User: The target is the probable 5-hydroxyisourate hydrolase R09H10.3 from Caenorhabditis elegans, and the binder is a 74-residue helical miniprotein.

Target sequence: AVPTASISAHVLDISGGSPAGGVQILAYIQQNDDWTKIGSEFTQDNGRVDWVSPDFTLIPGTYRLVYITEPYYKAKNVESFYPYVEVVFNIRDATQHYHVPLTLSPWGYSTYRGS

Starting binder: SREEEFLRAMERIFREYPEEGLVDALLDAALAAIREQGPEGFLLFMNALIRYAPGNEEVIEAFFERLEEVFEAQ

The predicted pose of the binder on its target:
């Protein structure tokens, strides 16, 4: 079960047709025009992180997730165009759960969040 | 062009499945795009899909959840 008032992530390796396990995701919130680090988690074997910053209490603000994707592809002996991928988004209602998936390949990615 | 083909296909999906079956149709189309054209096909599918995001947020969220489940199962 995914906790309420949280941010989850999921990395899908589209080129391999599989989840991407062992990908580090760094999480930040914007405070006073700077990025404050609030978490560092690794995707499970199923490609998921249930909460990117388990010791942080979610508050309204601007968040940034940094998916450290290059080592994942290096371990597969595949060259990736991206050293990492950043996704920046706003949270207005900090009582909800937010899911920020990344569909990833060596030469392209996409992300989307629905309410 | 390939982009135009994906846009037309997406229009047909949303027209033919206004309520039930829409998530399944989207999933089938996404998997076909991956199978036939690889990651580039999926990116074109997603580009077409985002045109329909306003008003369809719940459908797109359900689609993404289903896609994630498919990838987890391999």
């Amino acid at each position: 079960a995914v906790p309420t008032a949280s941010i989850s992530a999921h990395v899908l390796d589209i080129s391999g047709g599989s989840p991407a396990g062992g990908v580090q995701i760094l999480a930040y919130i914007q405070q006073n025009d700077d990025w404050t680090k609030i978490g560092s988690e690794f995707t499970q074997d199923n490609g998921r992180v249930d909460w990117v910053s388990p010791d942080f209490t979610l508050i309204p603000g601007t968040y940034r997730l940094v998916y450290i994707t290059e080592p994942y592809y290096k371990a597969k002996n595949v060259e990736s165009f991206y050293p990492y991928v950043e996704v920046v988004f706003n949270i207005r209602d900090a009582t909800q759960h937010y899911h920020v998936p990344l569909t990833l390949s060596p030469w392209g990615y996409s992300t989307y969040r629905g309410s | 062009s390939r982009e135009e083909e994906f846009l037309r296909a997406m229009e047909r999906i949303f027209r033919e499945y206004p309520e039930e079956g829409l998530v399944d149709a989207l999933l089938d189309a996404a998997l076909a795009a991956i199978r036939e054209q690889g990651p580039e096909g999926f990116l074109l599918f997603m580009n077409a899909l985002i045109r329909y995001a306003p008003g369809n947020e719940e459908v797109i969220e359900a689609f993404f959840e289903r896609l994630e489940e498919v990838f987890e199962a391999q």

What does the site look like?

Model: It spans target strands carrying H10, L12, G17 to P19, R48, H99, T103, S105 and G108 to S110, and loops carrying I14, S15, N46 and T111 to S115. All structures and binding changes here come from computation, not measurement.

User: The starting binder is our first incumbent, the design to beat. State whether V23T+M46Q+I60L+E61D is predicted to be favourable or unfavourable for binding.

Model: The incumbent has no reliable placement on the target, so the old contacts are unknown. The prediction is favourable, and this mutant takes over. Q46 in helix 3 hydrogen-bonds to target T103 and S110. In helix 4, L60 rests on target Y112 and D61 hydrogen-bonds to target S115, while T23 in helix 2 makes no lasting contact. Matching polar groups plausibly help seat the binder, but no single substitution can be credited.

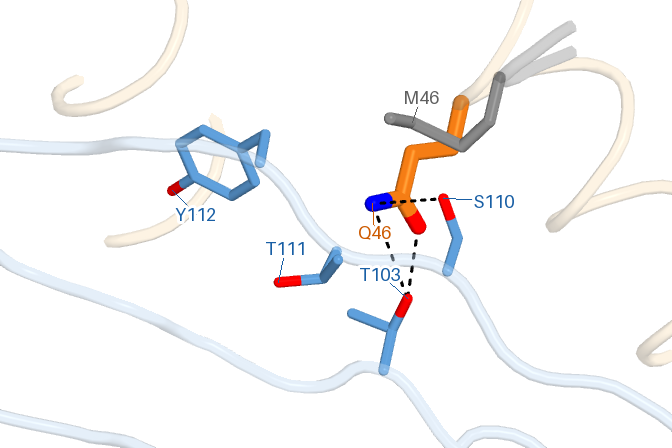
M46Q, with the old side chain gray, the new one orange, and target T103, S110, T111 and Y112 blue. These views use one predicted model apiece and draw its polar contacts as dashes; a bond that most other predictions lack is treated as absent in the text.

User: Is I34L+Q46M expected to strengthen binding?

Model: I34 in helix 2 grazes target I14, and Q46 bonds to target T103 and S110. The pair is predicted to be neutral, so the incumbent stays. L34 settles against target I14, while methionine gives up the hydrogen bonds. Gain and loss may cancel.

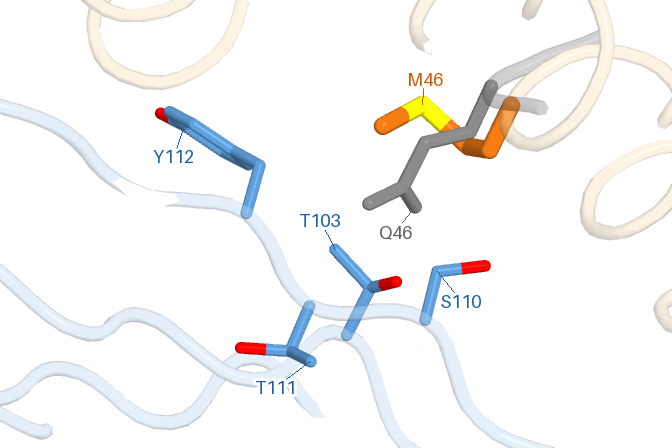
Q46M beside target T103, S110, T111 and Y112.

User: How would L44T+E57H+E72A change the interaction with the target?

Model: L44 in helix 3 has no regular partner. In helix 4, E57 forms a salt bridge with target R113, and E72 brushes target P19 and N46. Predicted binding doesn't change, and the mutant is set aside. A72 loses touch, but H57 hydrogen-bonds to the backbone of target R113, perhaps making up for the bridge.

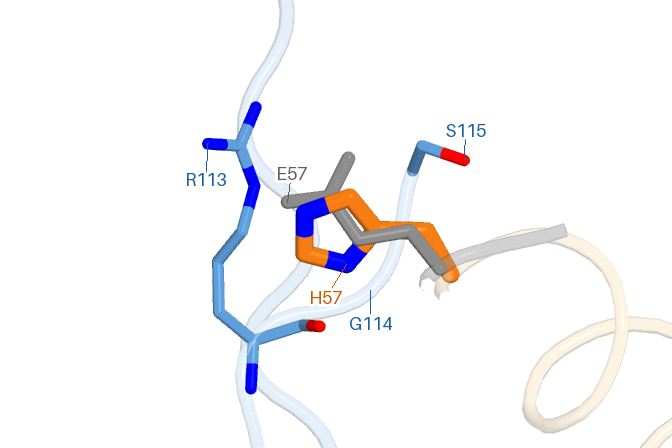
E57H beside target R113, G114 and S115.

User: Is the Q46M+E65D mutant predicted to bind more tightly than the incumbent?

Model: Q46 bonds to target T103 and S110, while E65 in helix 4 holds nothing consistently. No, computed binding is essentially unchanged, so neither substitution is kept. M46 only skims target S110, and D65 target Y112. New contacts elsewhere, including binder L43 on target W107, may compensate.

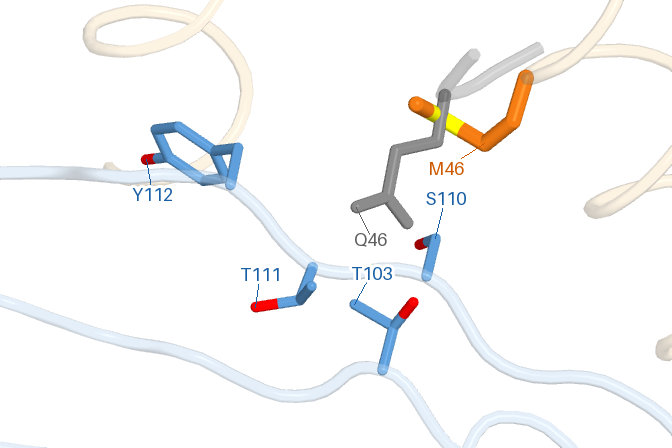
Q46M with target T103 and S110 to Y112.

User: Does Q46M+L60I hurt predicted binding?

Model: This reverts the glutamine at target T103 and S110 and the leucine on target Y112. No, modelled binding is about the same, and the incumbent remains. I60 still covers target Y112. The glutamine's bonds disappear, but binder P39 and L43 gain packing that may offset them.

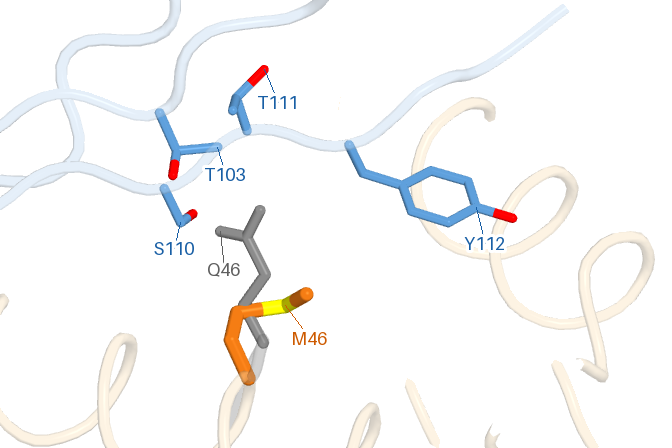
Q46M near target T103, S110 and Y112.

User: Is F71L+E72L favourable or unfavourable?

Model: Near the end of helix 4, F71 lies against target L12, I14, G17 and S18, and E72 grazes target P19 and N46. The pair is predicted to be favourable and is carried forward. L71 keeps only target G17, while L72 meets target S18 and P19. Leucine may suit the proline ring, or the smaller residue at 71 may let the helix sit better.

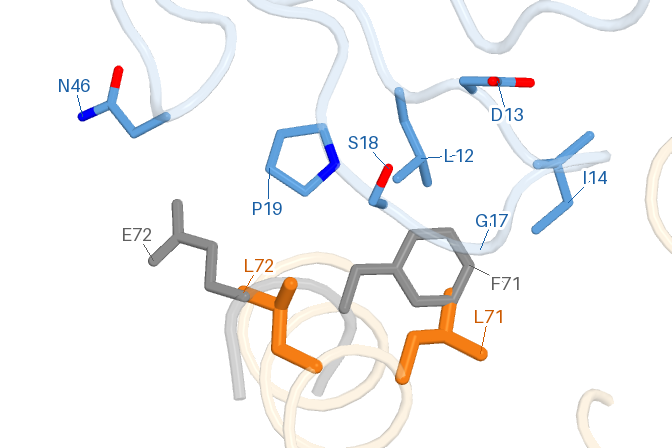
F71L+E72L with target L12, I14, G17, S18 and P19.

User: Is E57H+E65D expected to strengthen binding?

Model: E57 bridges to target R113 and lies along target G114 and S115; E65 has no steady partner. No, it is predicted to be neutral and isn't adopted. H57 again trades the bridge for a backbone hydrogen bond, apparently an even exchange, and D65 only just reaches target R48.

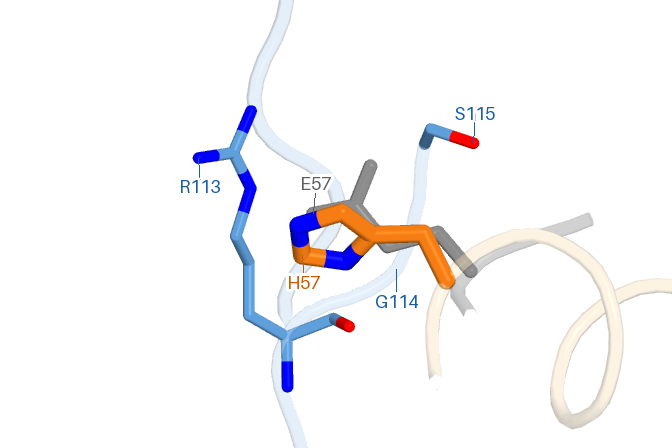
E57H with target R113 to S115.

User: How would L43D+L49I change the interaction?

Model: Both sit in helix 3, where L43 nestles against target T103, G108 and Y109 and L49 makes no lasting contact. The pair is predicted to weaken the interaction greatly and is rejected. The binder no longer has a dependable placement. Burying a charge where leucine packed is the likely cost, although L49I isn't tested separately.

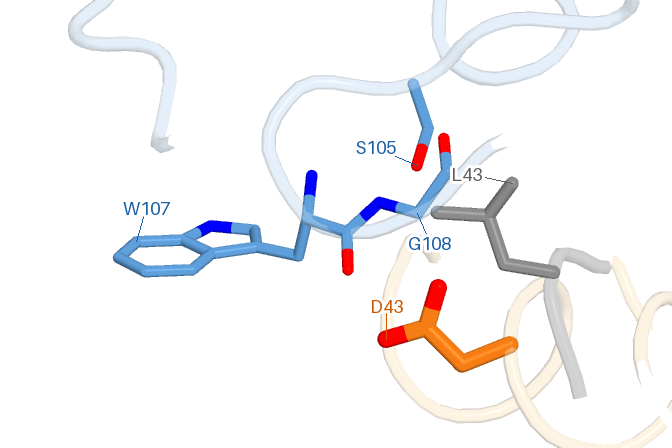
L43D near target S105, W107 and G108, with the old binder laid onto the new pose.

User: Is the L43Q+Q46W+E57Y mutant expected to bind more tightly than the incumbent?

Model: This replaces the leucine on target T103, G108 and Y109, the glutamine bonded to target T103 and S110, and the bridge to target R113. No; predicted binding is far weaker, and the incumbent stands. The docking is too uncertain to read contacts. Polarity at 43 and bulk at 46 are both plausible causes.

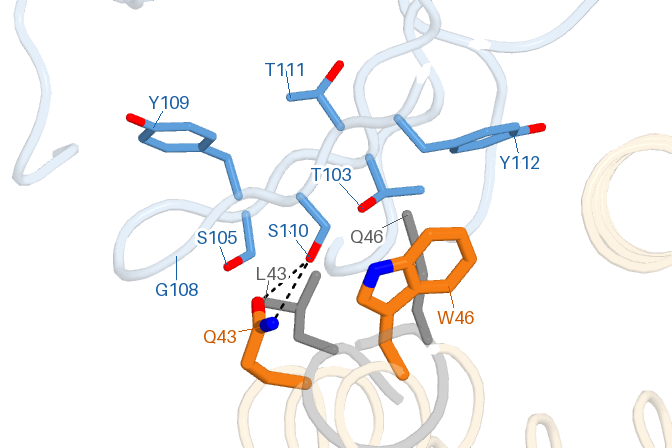
L43Q+Q46W with target T103, S105 and G108 to Y112.

User: Does E16R+Q46E+F64R hurt modelled binding?

Model: E16 in helix 1 has no regular contact, Q46 bonds to target T103 and S110, and F64 in helix 4 leans on target Y112. Yes, it hurts badly in the prediction and is dropped. No convincing arrangement emerges. Charges at 46 and 64 may lose their surrounding water without finding adequate partners.

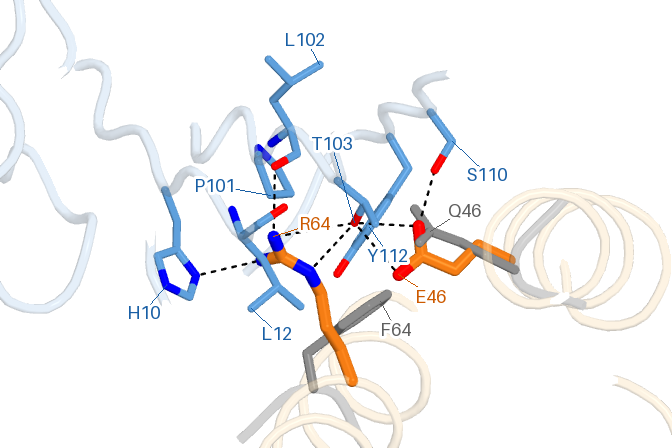
Q46E+F64R with target H10, L12, T103, S110 and Y112.

User: State whether Q46M alone is favourable or unfavourable.

Model: Q46 still hydrogen-bonds to target T103 and S110. The prediction is strongly unfavourable, so glutamine stays. The mutant has no reliable docking, which suggests those bonds matter here. Yet methionine was tolerated alongside other substitutions in an earlier incumbent, so its cost seems to depend on the rest of the binder.

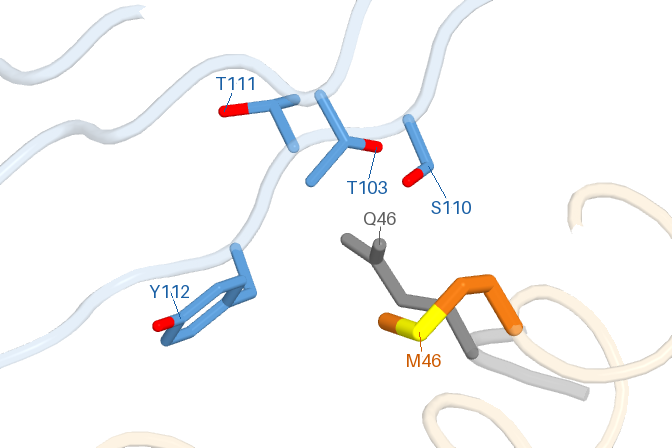
Q46M alongside target T103, S110, T111 and Y112.

User: Is E57H+F64M+E65D predicted to strengthen binding?

Model: E57 pairs with target R113, F64 rests on target Y112, and E65 is unengaged. Yes, stronger binding is expected, and this becomes the incumbent. H57 bonds to the backbone of target R113, M64 lies on target Y112, and D65 forms a salt bridge with target R48. Since E57H+E65D was neutral on the same incumbent, F64M makes the difference in this combination. Flexible methionine may let the helix settle so that the bridge can form.

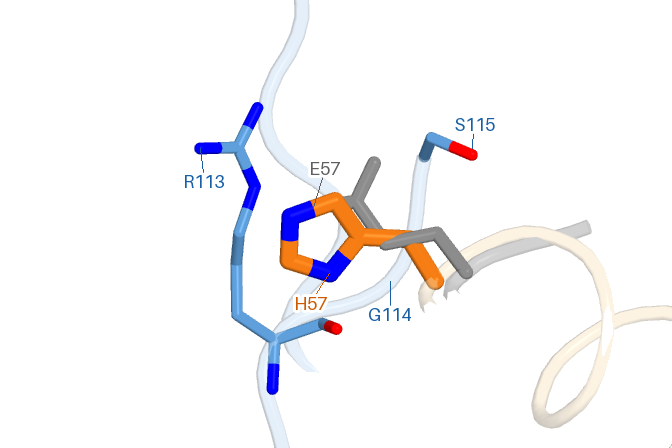
E57H next to target R113, G114 and S115.

User: How would V59L change the interaction?

Model: V59 in helix 4 has no persistent target contact. The substitution is predicted to strengthen binding slightly and is kept. L59 has no such contact either, so the contacts don't explain the gain.

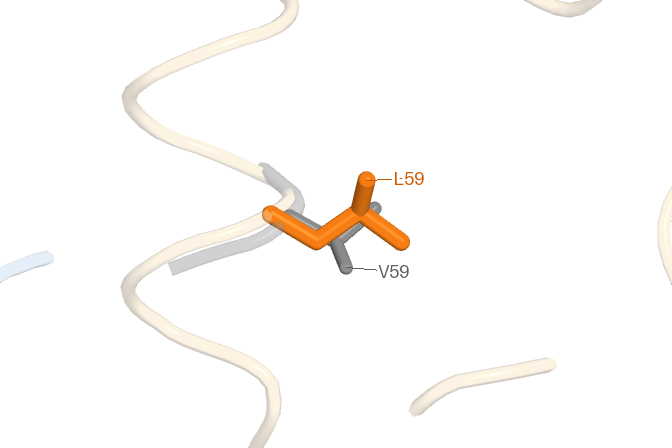
V59L, with no target residue close enough to draw.

User: Is the D61Q mutant predicted to bind more tightly than the incumbent?

Model: D61 touches target G114 and hydrogen-bonds to target S115, including its backbone. No; computed binding is far weaker, and aspartate stays. The binder loses its defined placement, perhaps because the longer, neutral glutamine cannot reproduce that bonding geometry.

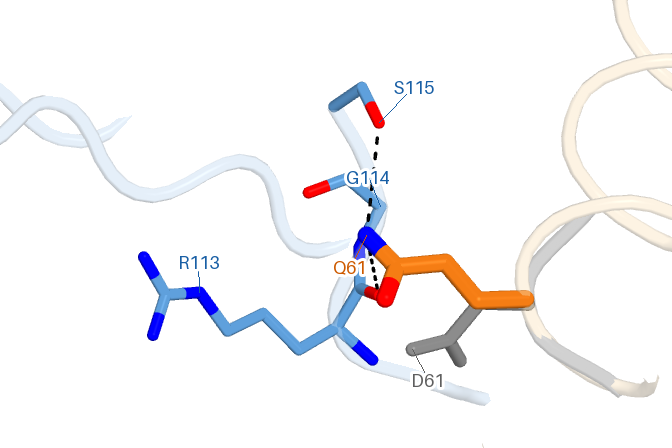
D61Q near target R113 to S115, with the old binder laid onto the new pose.

User: Does E5R+G21A+H57R+D65N hurt computed binding?

Model: E5 in helix 1 and G21 in a loop lack steady partners; H57 bonds to the backbone of target R113, and D65 bridges to target R48. No, predicted binding is essentially unchanged, and the incumbent remains. R57 brings like charge near target R113 but still packs there, and N65 hydrogen-bonds to target R48, which may be enough.

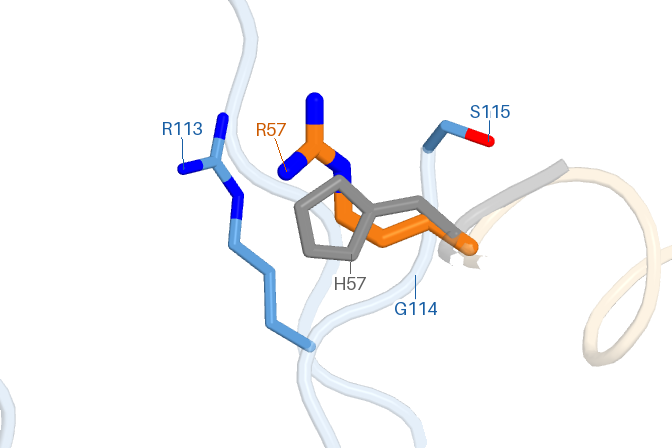
H57R beside target R113, G114 and S115.

User: Is E58Y+D61T+L72M favourable or unfavourable?

Model: Along helix 4, E58 brushes target S115, D61 holds target G114 and S115, and L72 covers target S18 and P19. The mutant is modelled as unfavourable and discarded. Y58 remains marginal, T61 keeps only the backbone bond to target S115, and M72 only target P19. Binder Q46 also loses its bond to target S110. A looser hold at 61 would fit the D61Q result, though the cause isn't isolated.

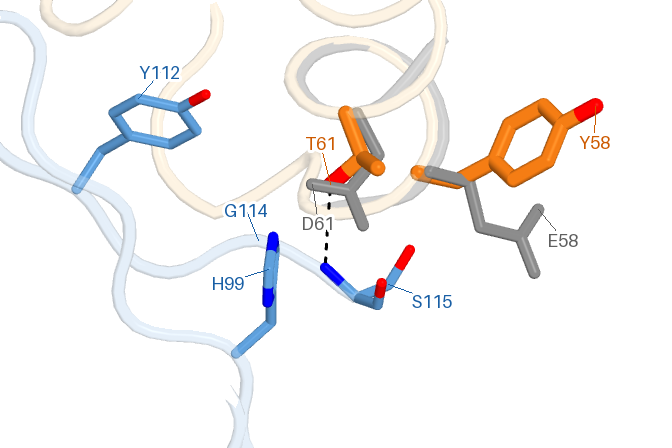
E58Y+D61T with target H99, Y112, G114 and S115.

User: Is A30G+I34L expected to strengthen binding?

Model: In helix 2, A30 has no regular partner and I34 just grazes target I14. Yes, the prediction improves, and both are carried forward. L34 now presses against target I14, and Q46 gains packing on target T103 and S110, though D61 loses a bond to target S115. Leucine's shape may reach the hydrophobic residue better, while G30 could contribute indirectly.

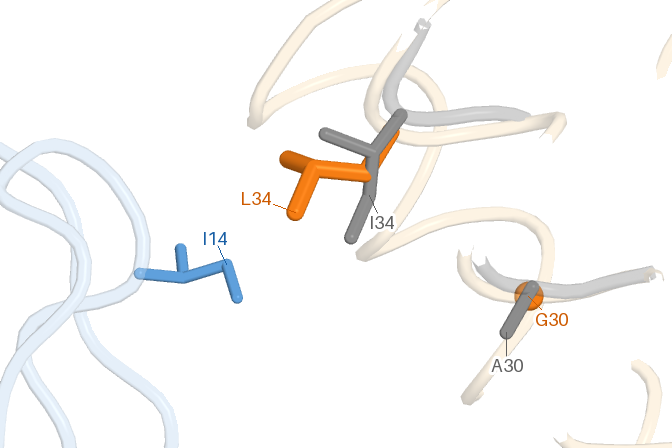
A30G+I34L with target I14.

User: How would L72E change the interaction?

Model: L72 now rests only on target P19. No real change is predicted, so leucine stays. Glutamate lies against the same proline, suggesting that this position is tolerant and that the earlier gain from F71L+E72L may owe more to position 71.

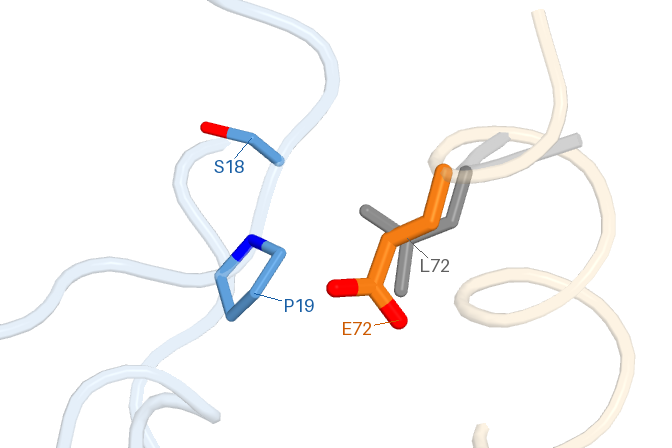
L72E beside target S18 and P19.

User: Is the L27V mutant expected to bind more tightly than the incumbent?

Model: L27 in helix 2 makes no lasting target contact. Yes, the mutant is predicted to bind slightly more tightly, and it takes over. V27 gains no contact, and binder P39 and Q46 lose some packing, so the contacts leave this gain unexplained.

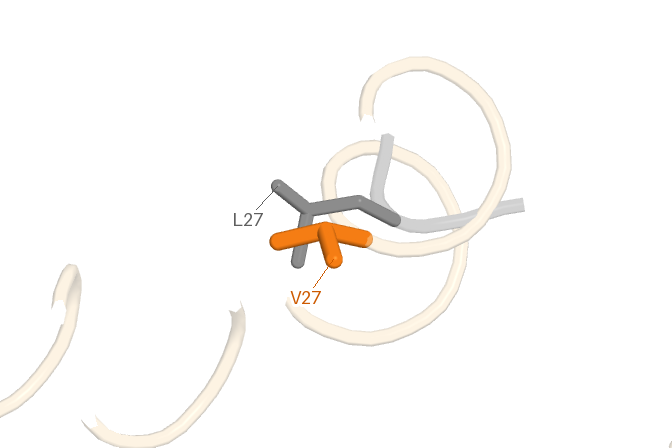
L27V, with no target residue near enough to show.

User: Which design is best overall, and what does this target want?

Model: The L27V mutant is best, with a confidently modelled interface and far better predicted binding than the start. It carries V23T+L27V+A30G+I34L+M46Q+E57H+V59L+I60L+E61D+F64M+E65D+F71L+E72L.

Final binder: SREEEFLRAMERIFREYPEEGLTDALVDAGLAALREQGPEGFLLFQNALIRYAPGNHELLDAFMDRLEEVLLAQ

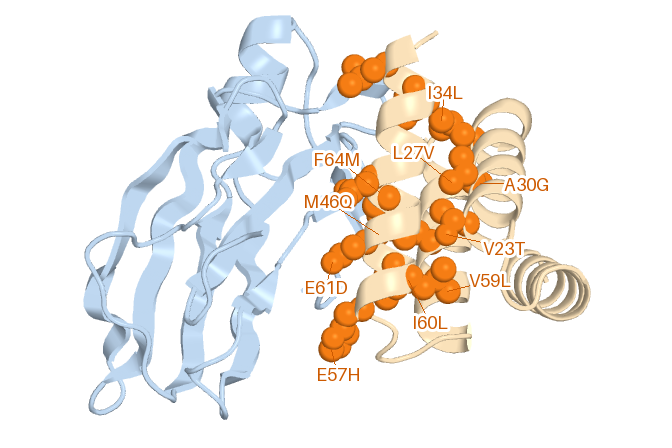
The final complex, with the target pale blue, the binder pale orange, and side chains that differ from the start as orange spheres.

The predictions favor an interface carried by helices 3 and 4. On helix 3, they favor nonpolar L43 against target T103 and G108 to S110, beside the neutral amides Q46 and N47, which bond to target T103 and S110 respectively. Hydrophobic F42, joined by L34 from helix 2, covers target I14.

On helix 4, they favor short, acidic D61 at target Y112, G114 and S115, with nonpolar L60 and flexible M64 on target Y112. D65 pairs with target R48, E68 bonds to target H10, and L71 sits on target G17. Binder positions 57 and 72 accept varied side chains.

They disfavor replacing D61, swapping Q46 for methionine on its own, and combinations that make 43 polar, put bulk at 46, or bring charge to 46 and 64.